# Mutating a nanobody against Arabidopsis TCHQD

Target, the glutathione S-transferase TCHQD of Arabidopsis thaliana: MQLYHHPYSIDSQRVRLALEEKGIDYTSYHVNPITGKHMDPSFFRMNPNAKLPVFRNGSHIILDTIEIIEYLERIAEVSSGIEDATFNREVVEWMRKIREWESKLFTLAHIPDNRRLYVSKFLRMVVIARMAESPDLASAYHRKLREAYDTEDKLKDPGALRRSKDHLLRLLDEVETKLEGTTYLAGNEFSMADVMLIPVLARLSLLDLEEEYISSRKNLAEYWALVRRRPSYKKVIGRYFNGWRKYATLVKTWMFVRVRSLLRKY

Starting nanobody: QVQLQESGGGLVQPGGSLRLSCAASGFTFSSYAMSWVRQAPGEGREWVSSISGSGGSTYYADSVKGRFTIARDNVKNTLYLLMDSLKSDDTAVYYCARDYRYSGYYDSYFDYWGQGTQVTVSS

This is the structural model for those sequences.
Amino acid sequence: MQLYHHPYSIDSQRVRLALEEKGIDYTSYHVNPITGKHMDPSFFRMNPNAKLPVFRNGSHIILDTIEIIEYLERIAEVSSGIEDATFNREVVEWMRKIREWESKLFTLAHIPDNRRLYVSKFLRMVVIARMAESPDLASAYHRKLREAYDTEDKLKDPGALRRSKDHLLRLLDEVETKLEGTTYLAGNEFSMADVMLIPVLARLSLLDLEEEYISSRKNLAEYWALVRRRPSYKKVIGRYFNGWRKYATLVKTWMFVRVRSLLRKY
Amino acid sequence: QVQLQESGGGLVQPGGSLRLSCAASGFTFSSYAMSWVRQAPGEGREWVSSISGSGGSTYYADSVKGRFTIARDNVKNTLYLLMDSLKSDDTAVYYCARDYRYSGYYDSYFDYWGQGTQVTVSS
Repeated sequence: MQLYHHPYSIDSQRVRLALEEKGIDYTSYHVNPITGKHMDPSFFRMNPNAKLPVFRNGSHIILDTIEIIEYLERIAEVSSGIEDATFNREVVEWMRKIREWESKLFTLAHIPDNRRLYVSKFLRMVVIARMAESPDLASAYHRKLREAYDTEDKLKDPGALRRSKDHLLRLLDEVETKLEGTTYLAGNEFSMADVMLIPVLARLSLLDLEEEYISSRKNLAEYWALVRRRPSYKKVIGRYFNGWRKYATLVKTWMFVRVRSLLRKY
Repeated sequence: QVQLQESGGGLVQPGGSLRLSCAASGFTFSSYAMSWVRQAPGEGREWVSSISGSGGSTYYADSVKGRFTIARDNVKNTLYLLMDSLKSDDTAVYYCARDYRYSGYYDSYFDYWGQGTQVTVSS
């Protein structure tokens, strides 16, 4: 089983947490989307939405995070001989609800405009180069280019940003209420609903927003402390949010983008 | 509320083709897997085909693989089944079903059903 992902992608973290909690072995391939590697034609043919993660098991290629998690649930069910996915309707509803919050717009709104625009320009130039190199994929690349402009337009719209924040606040309030009665999101046992939520909380921590969004909610704060002690969290997220790995990743990515821009090699 | 309405059924000769449609409303269509399930006279329901919420993954029963094609249009909120090389064994009422899950497999996780459309293949 292969996973193409990036350690700082929310959806990549969701799939990796699921793999680790189920004890499923996989081969990890890092693809940094800021460098434009996810737009290379060979990768793009397999994944025309150019989104991470990409999961592969033999001839099975699965691109959707919830679809990957549901596939992993089925594999674990077959291996154990215990049917369990149908009895956890609450888990599936939480997964769908948590997915509906758009983390990209929220994240980008917390990045300085000059850096965001520099990377956005670089990635647009990569897309334009790939269109010229692969005419058979031009329609799909043009769609990605349009998506980039649409995102920039939304960042200029205070209403869109406020709606994204309000959506997150409603989600976290609902989670806070649920955790009053249970240890984990969908009951007293860890589930795939927690796998979907933990990377949202980790993103808030990465953006230095814990006090505003997490600590202000007693049950959520206790939950956040609890889940960070899990081996899966430490391996998938904690390992990359601490110290030299975070710094090294930032430096390598920035140097790559700067060098390629200076050499005009997109 | 959740509504599923099938159309496009009818009488066709063996070897013929039909295109079934299912108009969906009352829910976020792209968030759910969709399936076609058929029921021949006097028989139980038989899963035919499934498609994931995005349309990226498709699954077929062995009895229809290579002859039937499932598709969806998430802009028009419509599910399709293109049936080619029809056989008398394909005679059934065809139902559009919403899978509770996103990925859609042959397992029975269907929470909403249409009223069905009759397909009759006769010489």

The site was mostly helical. One stretch of the target carried acidic D64, E67 and E70, with hydrophobic I66 among them and R74 farther along. Another carried basic R89, R96 and R99 alongside hydrophobic V92. The nanobody approached with all three binding loops, chiefly CDR3.

Numbering runs sequentially along each chain and follows no antibody scheme. However plausible, the structures and binding effects described here were computed, not measured.

## CDR3 and the target's arginines

Trial 1 introduced S103T/Y105S/S108E, which was predicted to be harmful. In the starting design, binder S103 hydrogen-bonded to target E70, binder Y105 lay against target R74, and binder S108 had no lasting partner. The mutant could not be placed reliably, so there were no new contacts to show which mutation was responsible.

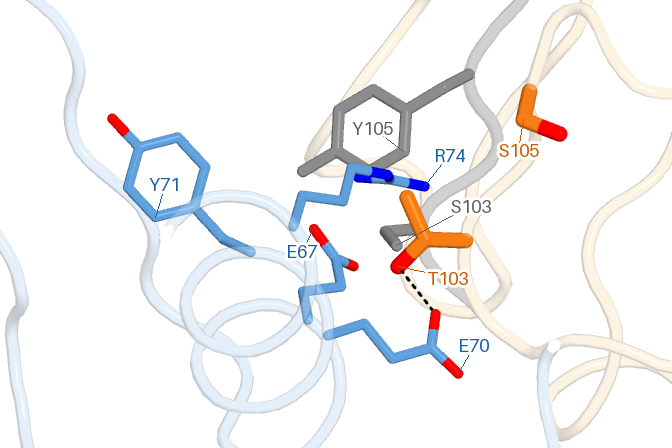
S103T/Y105S near target E67, E70, Y71 and R74, with old side chains gray, new ones orange and target residues blue. The close-ups each come from a single predicted structure, whose polar contacts are dashed; the text follows the consensus of the predictions, so the two can differ.

Trial 2, S31R/Y105S/S108E, left the nanobody far less likely to bind, by the model. Binder S31 had rested against target R96, where another arginine might be repelled. That remained a guess, because the mutant had no dependable placement and shared Y105S/S108E with the previous trial. The starting sequence remained the working design.

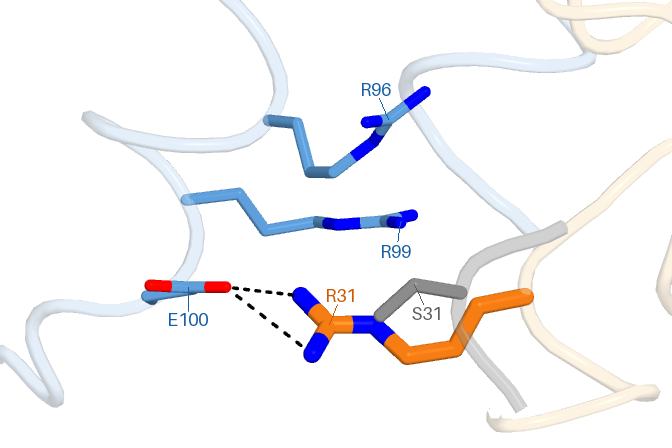
S31R beside target R96, R99 and E100.

In trial 3, S108P alone was predicted to be harmless, though no improvement. Neither serine nor proline held a contact with the target. Elsewhere, binder Y105 gained contacts with target H60, I62 and E67, while binder R101 and Y102 lost theirs with target E70. The mutation was not kept.

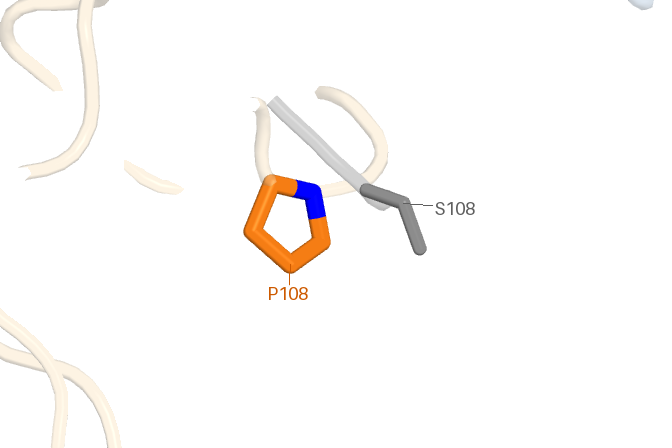
S108P, with no target residue close enough to draw.

Trial 4 made Y100W/Y109E and was predicted to be helpful. Binder W100 preserved the tyrosine's backbone hydrogen bond to target R96 and its packing against R89 and V92, and also reached N88. Binder Y109 had only grazed target A85, whereas E109 formed a salt bridge with target R89. The broader ring, the complementary charge or both could explain the gain. This became the working design.

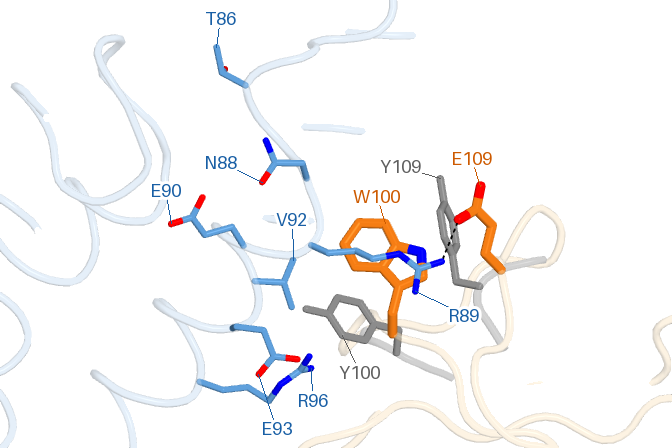
Y100W/Y109E among target residues including N88, R89, V92 and R96.

With S108P/Y112S, trial 5 was about as likely to bind as the working design, by the model. Neither position engaged the target before or after. Binder Y32 and Y105 gained hydrogen bonds to target E93 and the E70 backbone, respectively, while binder D107 lost a salt bridge to target R74. The pair was set aside.

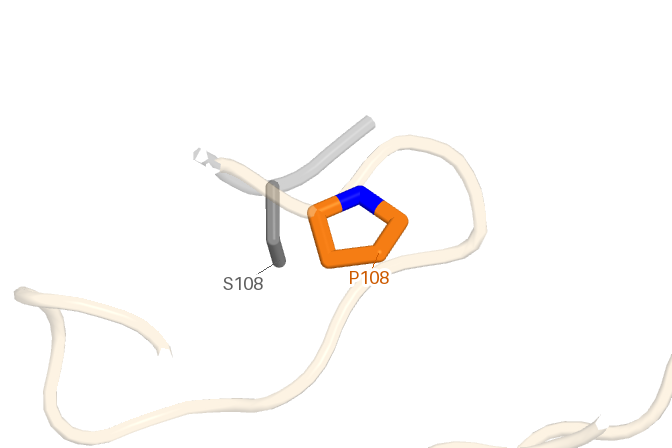
S108P, without any target residue near enough to show.

Trial 6, Y105S/S108E/E109Y, was predicted to be neutral and was not kept. Binder S105 only brushed target R74, and restoring Y109 removed that position's salt bridge to target R89. Binder E108 found no partner, but binder R101 gained a salt bridge to target E70 and packing against F87, perhaps compensating. The E109 bridge therefore seemed dispensable, and Y105S/S108E appeared tolerable in this background.

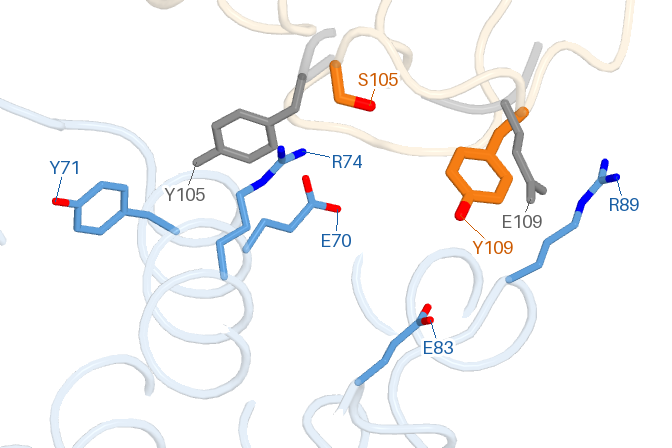
Y105S/E109Y with target E70, Y71, R74, E83 and R89.

W100R, in trial 7, was predicted to be very harmful and was discarded. The binder's tryptophan had covered target N88, R89 and V92, and with arginine no reliable complex emerged. Exchanging an aromatic surface for a positive charge beside target R89 probably cost packing and added repulsion.

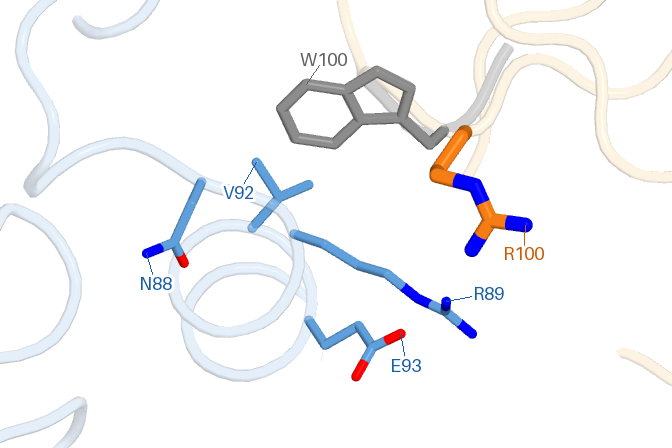
W100R facing target N88, R89, V92 and E93.

## CDR2 and the edge of CDR1

Trial 8 combined G53S/Y112S, making binding far more likely, by the model. Binder G53 had made no lasting contact, but S53 hydrogen-bonded to target E67 through both backbone and side chain. A small hydroxyl and a backbone amide are natural partners for a carboxylate. Binder Y102 also shifted from target D64 and E67 toward V92 and R96.

Binder position 112 still had no partner, and Y112S had brought no gain in trial 5, so G53S was the likelier cause, although it was not tested alone. Both mutations entered the working design.

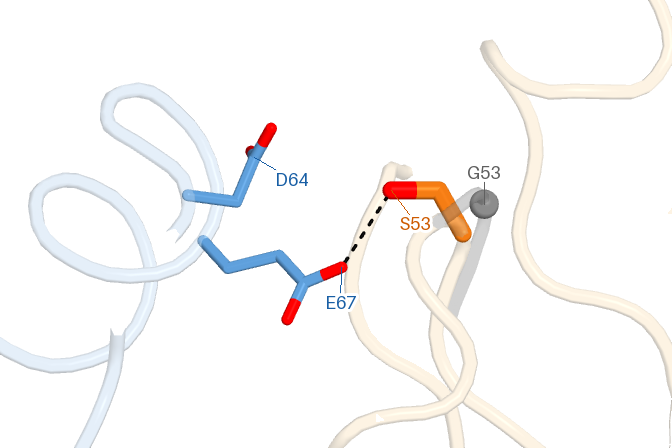
G53S next to target D64 and E67.

Trial 9, T28K, was predicted to make no real difference and was not kept. Threonine and lysine alike only skimmed target E100, and the opposite charges formed no salt bridge.

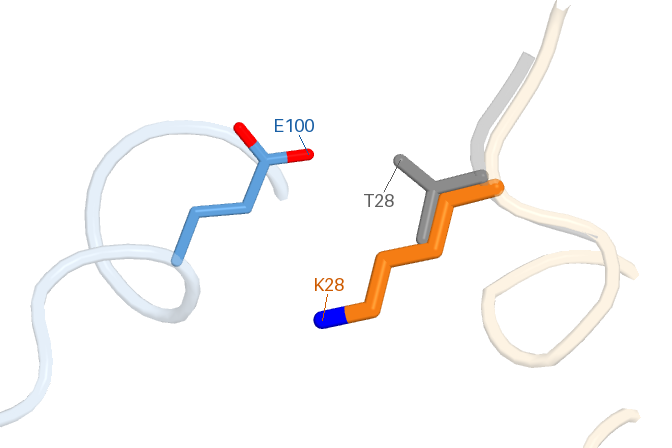
T28K near target E100.

## CDR3 and CDR2 along the helices

In trial 10, Y102W was predicted to be strongly harmful. Binder Y102 had nestled against target I66, V92 and R96, with a backbone hydrogen bond to E70. Tryptophan kept these and added packing against target E70 and M95. Binder Y105 also gained contacts, while binder S31 lost its packing against target R96. The larger ring may have strained the fit, but the contacts did not explain so large a setback. Tyrosine stayed.

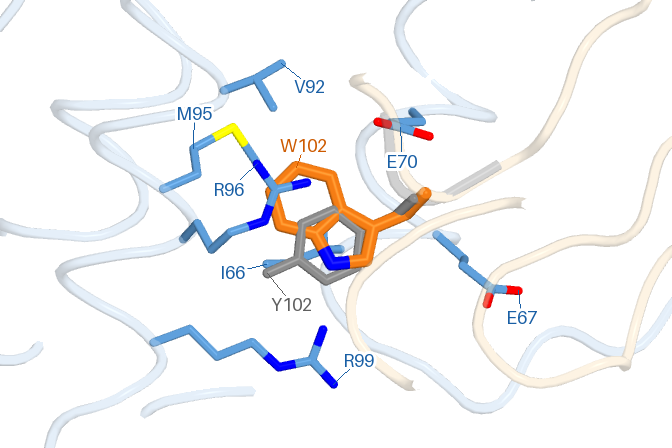
Y102W amid target residues including I66, E70, V92, M95 and R96.

Trial 11, S35N/Y106W, was predicted to be harmless but brought no advance. Binder position 35 had no partner in either form. Binder Y106 had only brushed the helix, whereas W106 lay against target E70, E73 and R74 and hydrogen-bonded to E77. Despite this fuller interface, the working design was unchanged.

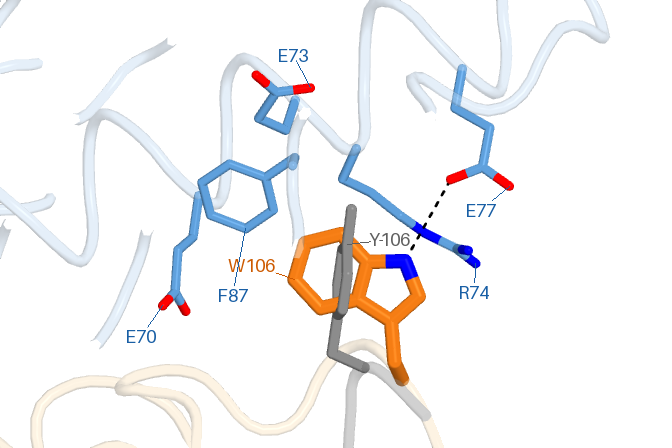
Y106W with target E70, E73, R74, E77 and F87.

Trial 12 made S54T/Y106W/S108P, and the nanobody was more likely to bind, by the model. Binder T54 kept the serine's hydrogen bonds to target E67 and added packing against D64 and E67, plausibly through its extra methyl group. Binder W106 repeated its trial 11 contacts and also reached target F87. Binder P108 had no partner but may have stiffened the loop.

Binder Y105 gained a hydrogen bond to target H60. Near target R89, binder E109 lost its salt bridge and the like-charged binder R98 drew close. Earlier trials containing Y106W or S108P had been neutral, so the gain probably came from S54T or from the combination. All three were carried forward.

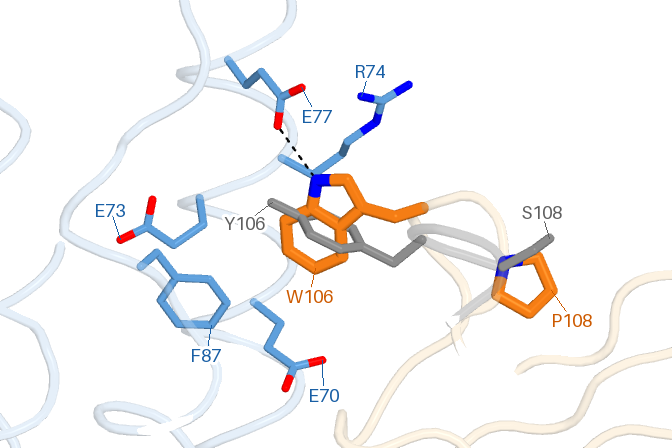
Y106W/S108P with target E70, E73, R74, E77 and F87.

## Around target R96

Y102D, in trial 13, made binding far less likely, by the model, and was dropped. Binder D102 formed salt bridges with target R96 and R99 but sat near acidic D64 and E70, and it lacked the tyrosine's packing against V92 and R96. Repulsion and lost packing probably outweighed the bridges. Together with Y102W, this suggested a position suited to an uncharged ring of tyrosine's size.

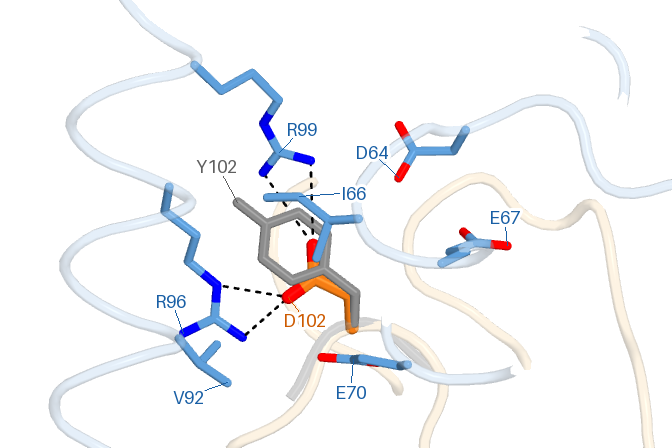
Y102D among target residues including D64, E70, V92, R96 and R99.

Trial 14, Y32A, was predicted to be very harmful and was not kept. Binder Y32 had both packed against and hydrogen-bonded to target R96, which alanine scarcely reached. Binder S31 also lost its packing there, and binder S53 lost its hydrogen bonds to target E67. Although new hydrogen bonds appeared elsewhere, the ring seemed to help seat both CDR1 and CDR2.

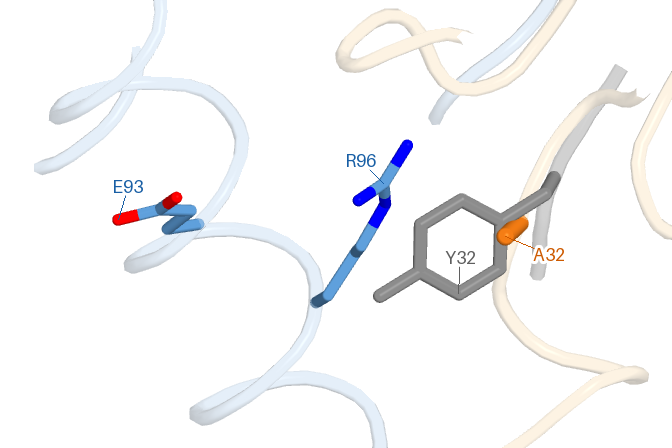
Y32A beside target E93 and R96.

## The whole interface

The best design came from trial 12 and carried G53S/S54T/Y100W/Y106W/S108P/Y109E/Y112S. By the model, it was far more likely to bind than the starting nanobody, and its interface was predicted with confidence.

Final nanobody: QVQLQESGGGLVQPGGSLRLSCAASGFTFSSYAMSWVRQAPGEGREWVSSISSTGGSTYYADSVKGRFTIARDNVKNTLYLLMDSLKSDDTAVYYCARDWRYSGYWDPEFDSWGQGTQVTVSS

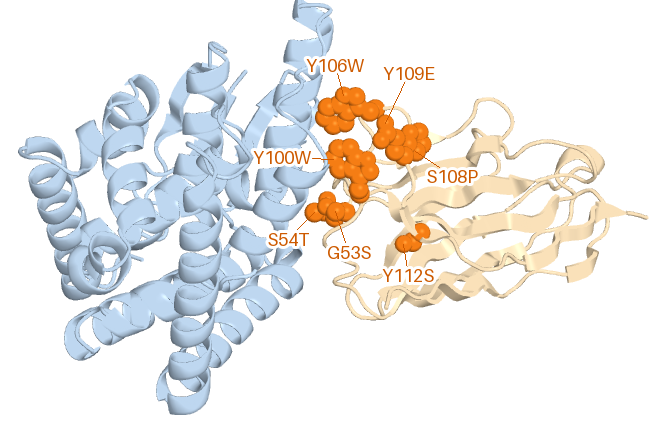
The final complex, with the target pale blue, the binder pale orange and side chains that differ from the start as orange spheres.

The predictions favored aromatic side chains against the target's arginine-rich helix: binder Y32 on target R96, binder W100 across target N88, R89 and V92, and binder Y102 against target I66, V92 and R96. On the acidic side they favored small hydroxyl residues, with binder S52, S53 and T54 hydrogen-bonding to target E67 and binder S103 to target E70. Binder Y105 and W106 covered the surface around target R74, with less evidence that either was essential, and the unmutated binder D111 paired with target R89.

The predictions argued against arginine at binder position 100, a bulkier ring or an acid at 102, and removal of the ring at 32. Extra contacts and salt bridges were no guarantee of predicted improvement, especially where acidic and basic target residues lay side by side.